A nanobody against a bacterial GIY-YIG nuclease family protein

The target is a bacterial protein of the GIY-YIG nuclease family. The site considered here is built from helices, loops and short stretches of strand, and mixes methionines and aromatic rings with polar and charged groups.

Target sequence: MDKRAEMKLAYKNRPKHMGIFQIRNRVNGKVLLGSSLNLDGMLNRFQMMTQYDWGWKGNSRLDAEMKAYGPENFEIEILDRLKPNEDPLYDYREDLKALEELWLEKLQPYDERGYHKRKP

Starting nanobody sequence: EVQLVESGGGVVQPGGSLRLSCAASGFTISDHLMYWYRQAAGIERELIAAINDEGSKVYVDSVKGRFTISRDNSENTMYLQMNSLRAEDTGLYYCATWEDDPGMDDTEYWGQGTLVTVSS

Predicted starting complex, target first:
């Protein structure tokens, strides 16, 4: 593939749906807040994990409650999105981390409110 | 450090077959949920198949019966056998995993992708 075709493919495949999501336990209201460079993929992951009752790897507290309450009692929603940049090589990692920190401060998803550990 | 390296992509005619590999380092593949995603031009990455730590496998409907996910624990490598390939299977194929250690900011790990082109 020549360089012009490679650059055109990279532009078509640049991230467009990045942002902040939460997974919520409908029974007790607890939330796990997360971020992703690929929100559509994260929604697909959530659907697959709940459909097959595989729990939630990456957070042991949420994983335990998905097993205890059952996956049908959990839902995912998108809370916020980053605006896409026209540059296909733009690195969204710092922007996404900053946005996630703002949502953590807003939601305080610790203890009875959520599945995150408090910082010492 | 966690690394995922895909290989095995190429150009193939409709109805043909390819086998993709995802070589992992920095962790033991059999201890993790492992995923294959694909990205067609201009579309966000979509989950197509997953294999869990017990060896159970799931697929989205569009690839069910044509694709087979597997792993070789002695080589720490995951595979995707793709049969009866169609033009709509063209895209970049990524392997992915999430770290199963809660409390970290960014736990997503992705390979760089391997290109599959199905063309007459």
């Amino acid at each position: 593939m020549d360089k012009r075709a490679e650059m055109k493919l990279a532009y078509k495949n640049r991230p467009k749906h990045m942002g902040i999501f939460q997974i919520r336990n409908r029974v007790n209201g607890k939330v796990l807040l997360g971020s992703s460079l690929n929100l559509d993929g994260m929604l697909n992951r959530f659907q697959m994990m709940t459909q097959y009752d595989w729990g939630w790897k990456g957070n042991s507290r949420l994983d335990a409650e998905m097993k205890a309450y059952g996956p049908e009692n959990f839902e995912i929603e998108i809370l916020d999105r980053l605006k896409p940049n026209e540059d296909p090589l733009y690195d969204y990692r710092e922007d996404l981390k900053a946005l996630e920190e703002l949502w953590l401060e807003k939601l305080q998803p610790y203890d009875e409110r959520g599945y995150h550990k408090r910082k010492p | 450090e966690v690394q995922l390296v895909e290989s095995g992509g190429g150009v193939v005619q409709p109805g043909g077959s390819l086998r993709l590999s995802c070589a992992a380092s920095g962790f033991t593949i059999s201890d993790h949920l492992m995923y294959w995603y694909r990205q067609a031009a201009g579309i966000e990455r979509e989950l197509i198949a997953a294999i869990n730590d017990e060896g159970s496998k799931v697929y989205v409907d569009s690839v069910k019966g044509r694709f087979t996910i597997s792993r070789d624990n002695s080589e720490n490598t995951m595979y995707l056998q793709m049969n009866s390939l169609r033009a709509e299977d063209t895209g970049l194929y990524y392997c992915a995993t999430w770290e199963d250690d809660p409390g970290m900011d960014d736990t997503e790990y992705w390979g760089q992708g391997t290109l599959v082109t199905v063309s007459s």

Numbering runs sequentially along each chain and follows no antibody convention. However reasonable they look, all structures and binding effects here are computed, not measured. The starting nanobody, which serves as the current lead, has no reliable placement on the target.

Trial 1 makes the swap N52T in CDR2 and is predicted to bind worse. Neither design docks convincingly, so contacts cannot explain the difference.

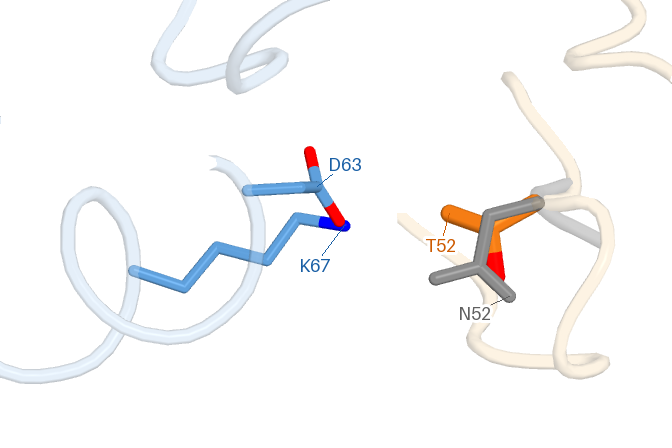
N52T, with the old binder laid onto the new pose, showing the old side chain in gray, the new in orange and target D63 and K67 in blue. Throughout, dashed lines are the polar contacts of just the one model drawn; the discussion ignores those that don't recur across predictions.

Trial 2, E54A in CDR2, is predicted to bind better and becomes the current lead. The nanobody now takes a defined pose, although the alanine has no lasting contact with the target. Removing a charge or altering the loop's shape may help indirectly.

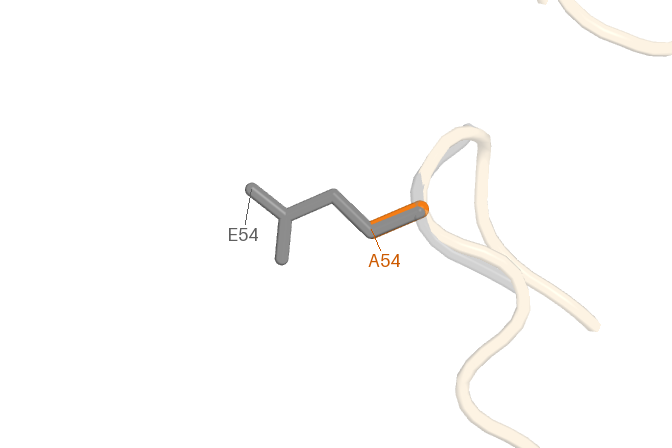
E54A, with no target residue close enough to be drawn.

In trial 3, N52T is tried on the new lead, and the predicted effect is strongly negative. The asparagine rests against target W54, whereas the threonine variant has no dependable pose. A side chain that branches near the backbone may fit poorly beside that ring.

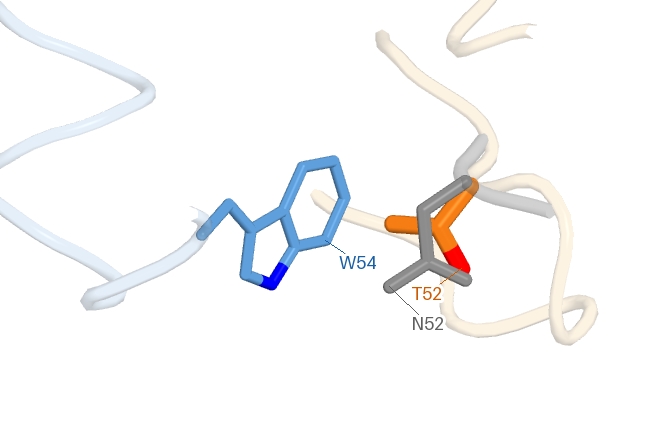
N52T beside target W54, with the variant laid onto the earlier design's pose.

Trial 4, A50L in CDR2, is expected to give a much weaker binder. The alanine also lies against target W54, and with leucine the placement becomes uncertain. Leucine suits an aromatic neighbour chemically, so lack of room is the likelier problem.

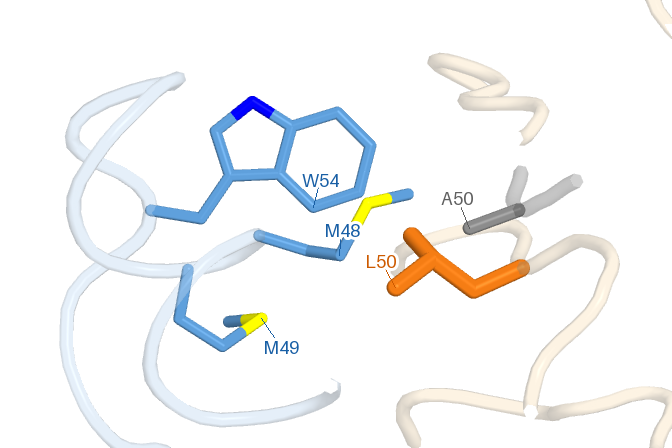
A50L near target M48, M49 and W54.

With D53T in CDR2, trial 5 underperforms badly in silico. The aspartate forms a salt bridge with target K57, which neutral threonine cannot replace. That loss may be why no clear pose remains.

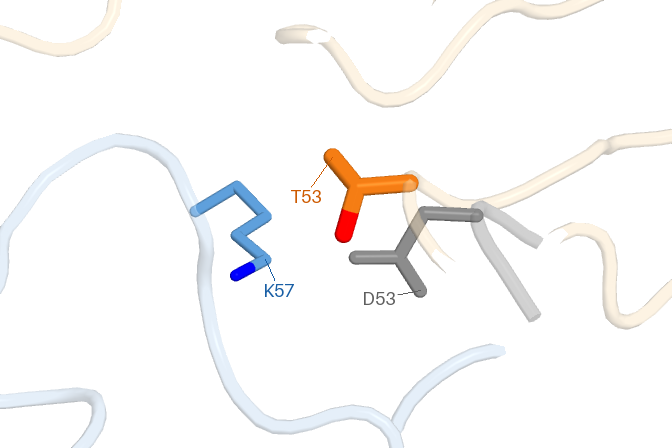
D53T beside target K57.

Trial 6 combines D100S, D106W and E108Y in CDR3 and is predicted to bind far worse. In the current lead, both aspartates lie against target G58, and D106 also forms a salt bridge with target R45 and a hydrogen bond with target W56. Binder E108 hydrogen-bonds to target S36 and the backbone of target L37. The variant gives up these acidic groups and cannot be placed reliably, but the blame cannot be divided among the swaps.

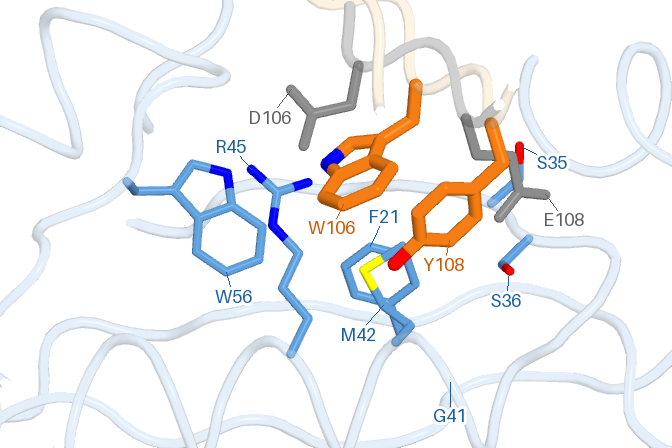
D106W and E108Y near target residues including S36, M42, R45 and W56.

Trial 7 joins D53W in CDR2 with D100K and M104N in CDR3, for a large negative predicted effect. The aspartates that meet target K57 and G58 are replaced, as is a methionine that only grazes target H116, and the pose becomes uncertain. Losing the salt bridge could contribute, as trial 5 suggests.

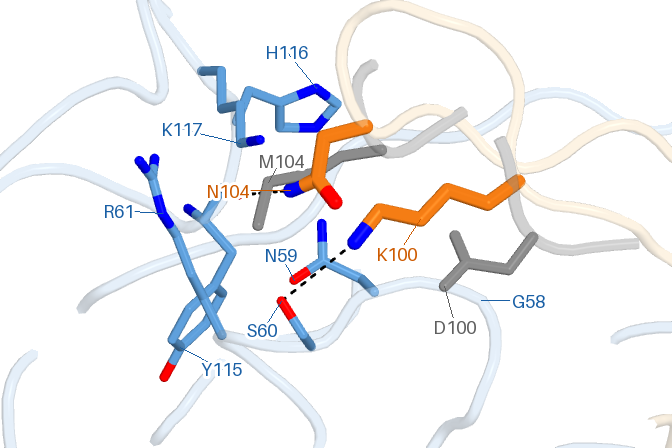
M104N and D100K near target residues including G58, N59 and H116.

Trial 8 makes E108N alone and is expected to yield a far weaker binder, with no convincing pose. Asparagine can form hydrogen bonds, but it is shorter than glutamate and uncharged. It may lack the reach or the accepting strength to hold target S36 and the L37 backbone.

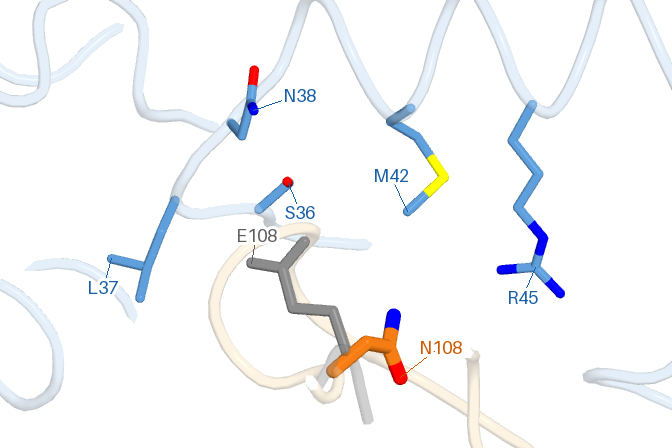
E108N near target S36, L37 and N38, with the variant laid onto the earlier design's pose.

Trial 9, with N52Y and Y59V in CDR2 and M104T in CDR3, falls far short of the current lead in silico. Binder N52 sits against target W54, while binder Y59 and M104 merely brush target Y52 and H116, respectively. The variant does not dock reliably. Crowding at binder position 52 is plausible, though that swap is not isolated.

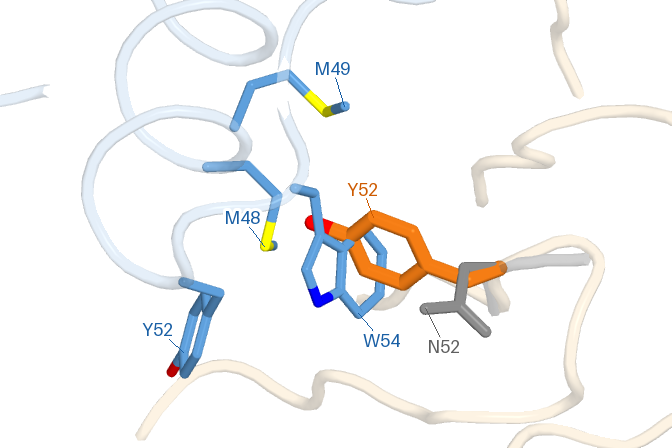
N52Y near target M48, M49, Y52 and W54, with the variant laid onto the earlier design's pose.

A50L, N52S and D100K together, in trial 10, are predicted to bind much worse. They alter residues that meet target W54 and G58, and no trustworthy pose results. A50L is already damaging alone in the model, and its companions fail to rescue it.

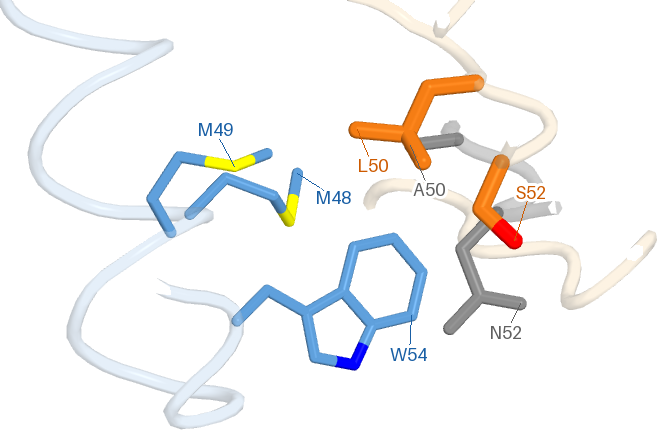
A50L and N52S near target M48, M49 and W54.

Trial 11 combines L33Y in CDR1 with S56D and K57T in CDR2 and greatly outperforms the current lead in silico. All three swaps are carried forward. Tyrosine keeps the leucine's contacts with target M49, W54 and K57 and adds a hydrogen bond to the W54 backbone, something a leucine side chain cannot offer. Binder position 56 skims target W54 before and after, while position 57 goes from no stable contact to a light touch on it.

The new hydrogen bond is an attractive explanation. However, the CDR2 swaps also make the binder more negative, which could suit the site's basic residues, so the credit belongs to the set.

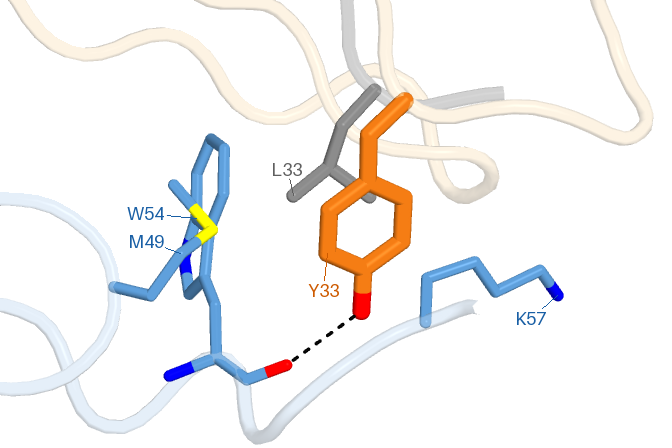
L33Y beside target M49, W54 and K57.

For V58G in CDR2, trial 12, the predicted effect is negative. Valine nestles against target M48, Y52 and W54, which glycine hardly reaches, and the pose shifts. Binder Y35 loses its hydrogen bond to target R45, and binder Y37 its hold on target G41. New contacts, from the binder's D31 backbone to target K57 and from binder Q39 to target M7, apparently do not compensate.

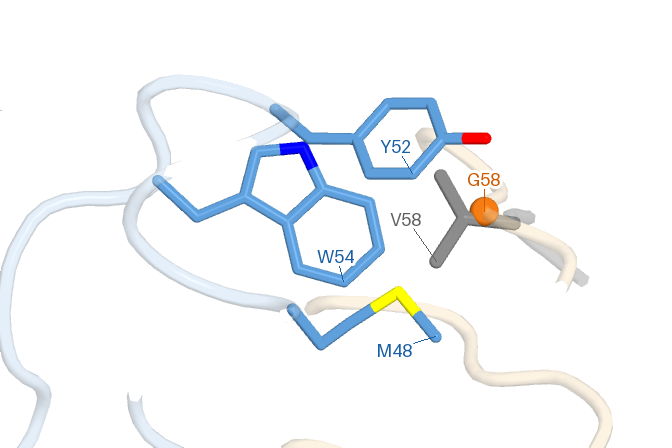
V58G beside target M48, Y52 and W54.

Trial 13 brings D53Q, T57W and V58W into CDR2 and is expected to make a much weaker binder. It removes the charge that pairs with target K57 and puts bulky rings where smaller residues meet target W54 and its neighbours. Either change could account for the loss of a defined pose.

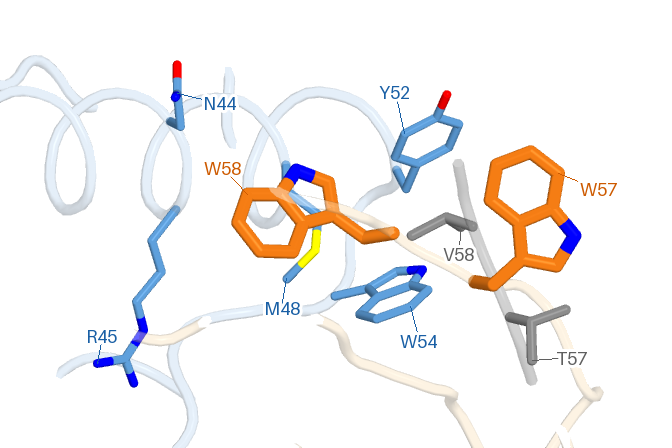
V58W and T57W near target residues including M48, Y52 and W54.

Trial 14, W98Y in CDR3, is predicted to bind better and becomes the current lead. Both rings lie against target M42 and R45, and elsewhere binder A50 eases away from target W54. The smaller ring may fit more comfortably, but the contacts do not explain the gain.

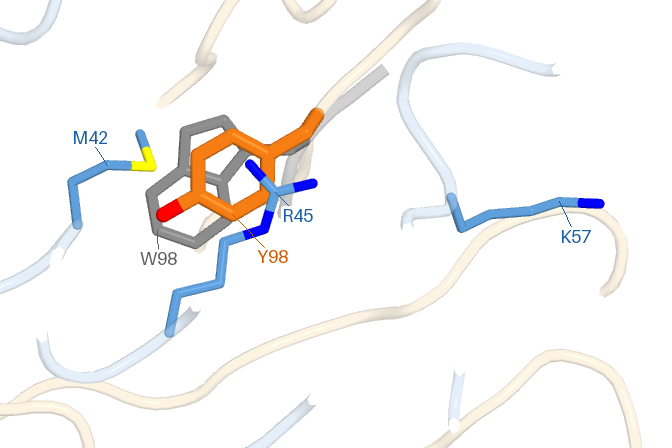
W98Y near target M42, R45 and K57.

In trial 15, A50K underperforms by a wide margin in silico. The alanine now only grazes target M48, M49 and W54, yet lysine leaves no credible pose. Burying a charge there is probably costly, and the similar result with leucine suggests that size matters too.

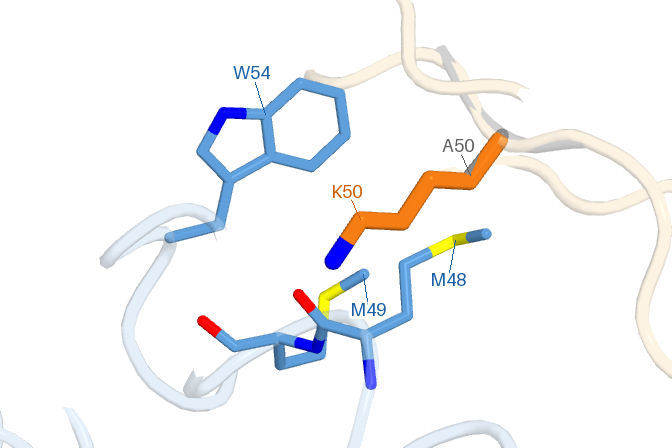
A50K near target M48, M49 and W54, with the variant laid onto the earlier design's pose.

Trial 16, V58M, is predicted to bind far worse. Methionine keeps the valine's contacts with target M48, Y52 and W54 and adds M49, while binder A50 closes on W54 again. However, binder framework residue L47 loses its backbone hydrogen bond to target N44 and its contact with target R45. The longer side chain may gain local packing at the expense of the neighbouring fit.

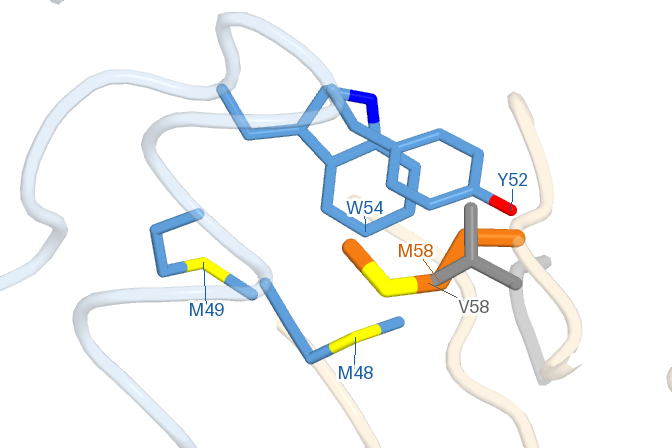
V58M beside target M48, M49, Y52 and W54.

The best design overall is that of trial 14. It carries L33Y, E54A, S56D, K57T and W98Y, has a confidently modelled interface, and is predicted to bind far better than the start.

Final nanobody sequence: EVQLVESGGGVVQPGGSLRLSCAASGFTISDHYMYWYRQAAGIERELIAAINDAGDTVYVDSVKGRFTISRDNSENTMYLQMNSLRAEDTGLYYCATYEDDPGMDDTEYWGQGTLVTVSS

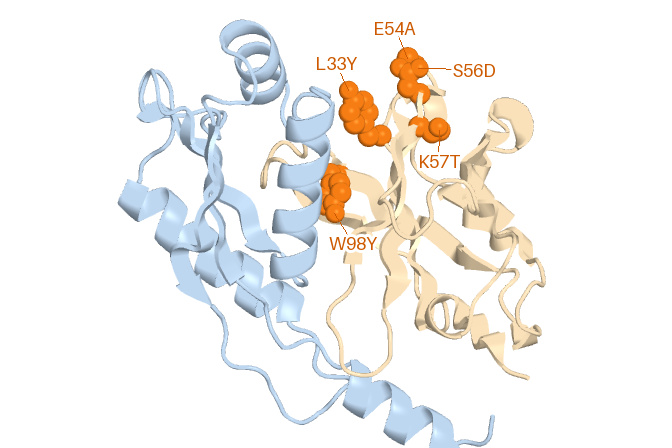
The final complex, with the target in pale blue, the binder in pale orange and side chains that differ from the start as orange spheres.

Against this target, the predictions favor a close fit to the hydrophobic patch of M48, M49, Y52 and W54. The binder covers it with an aromatic, hydrogen-bonding Y33, a compact N52 and a medium-sized, nonpolar V58, while position 50 stays small. Alanine is preferred to glutamate at binder position 54, and Y33, D56 and T57 are supported as a group.

Around the patch, the predictions favor acidic side chains: binder D53 for target K57, D106 for target R45, and E108 for target S36 and L37. Tyrosine is preferred to tryptophan at binder position 98, against target M42 and R45. Binder Y35 and framework residues Y37, Q39 and L47 extend the modelled interface, though none is varied. The changes to avoid in the binder are added bulk at 50, threonine at 52, stripping or lengthening the side chain at 58, and removing the acids that pair with the target.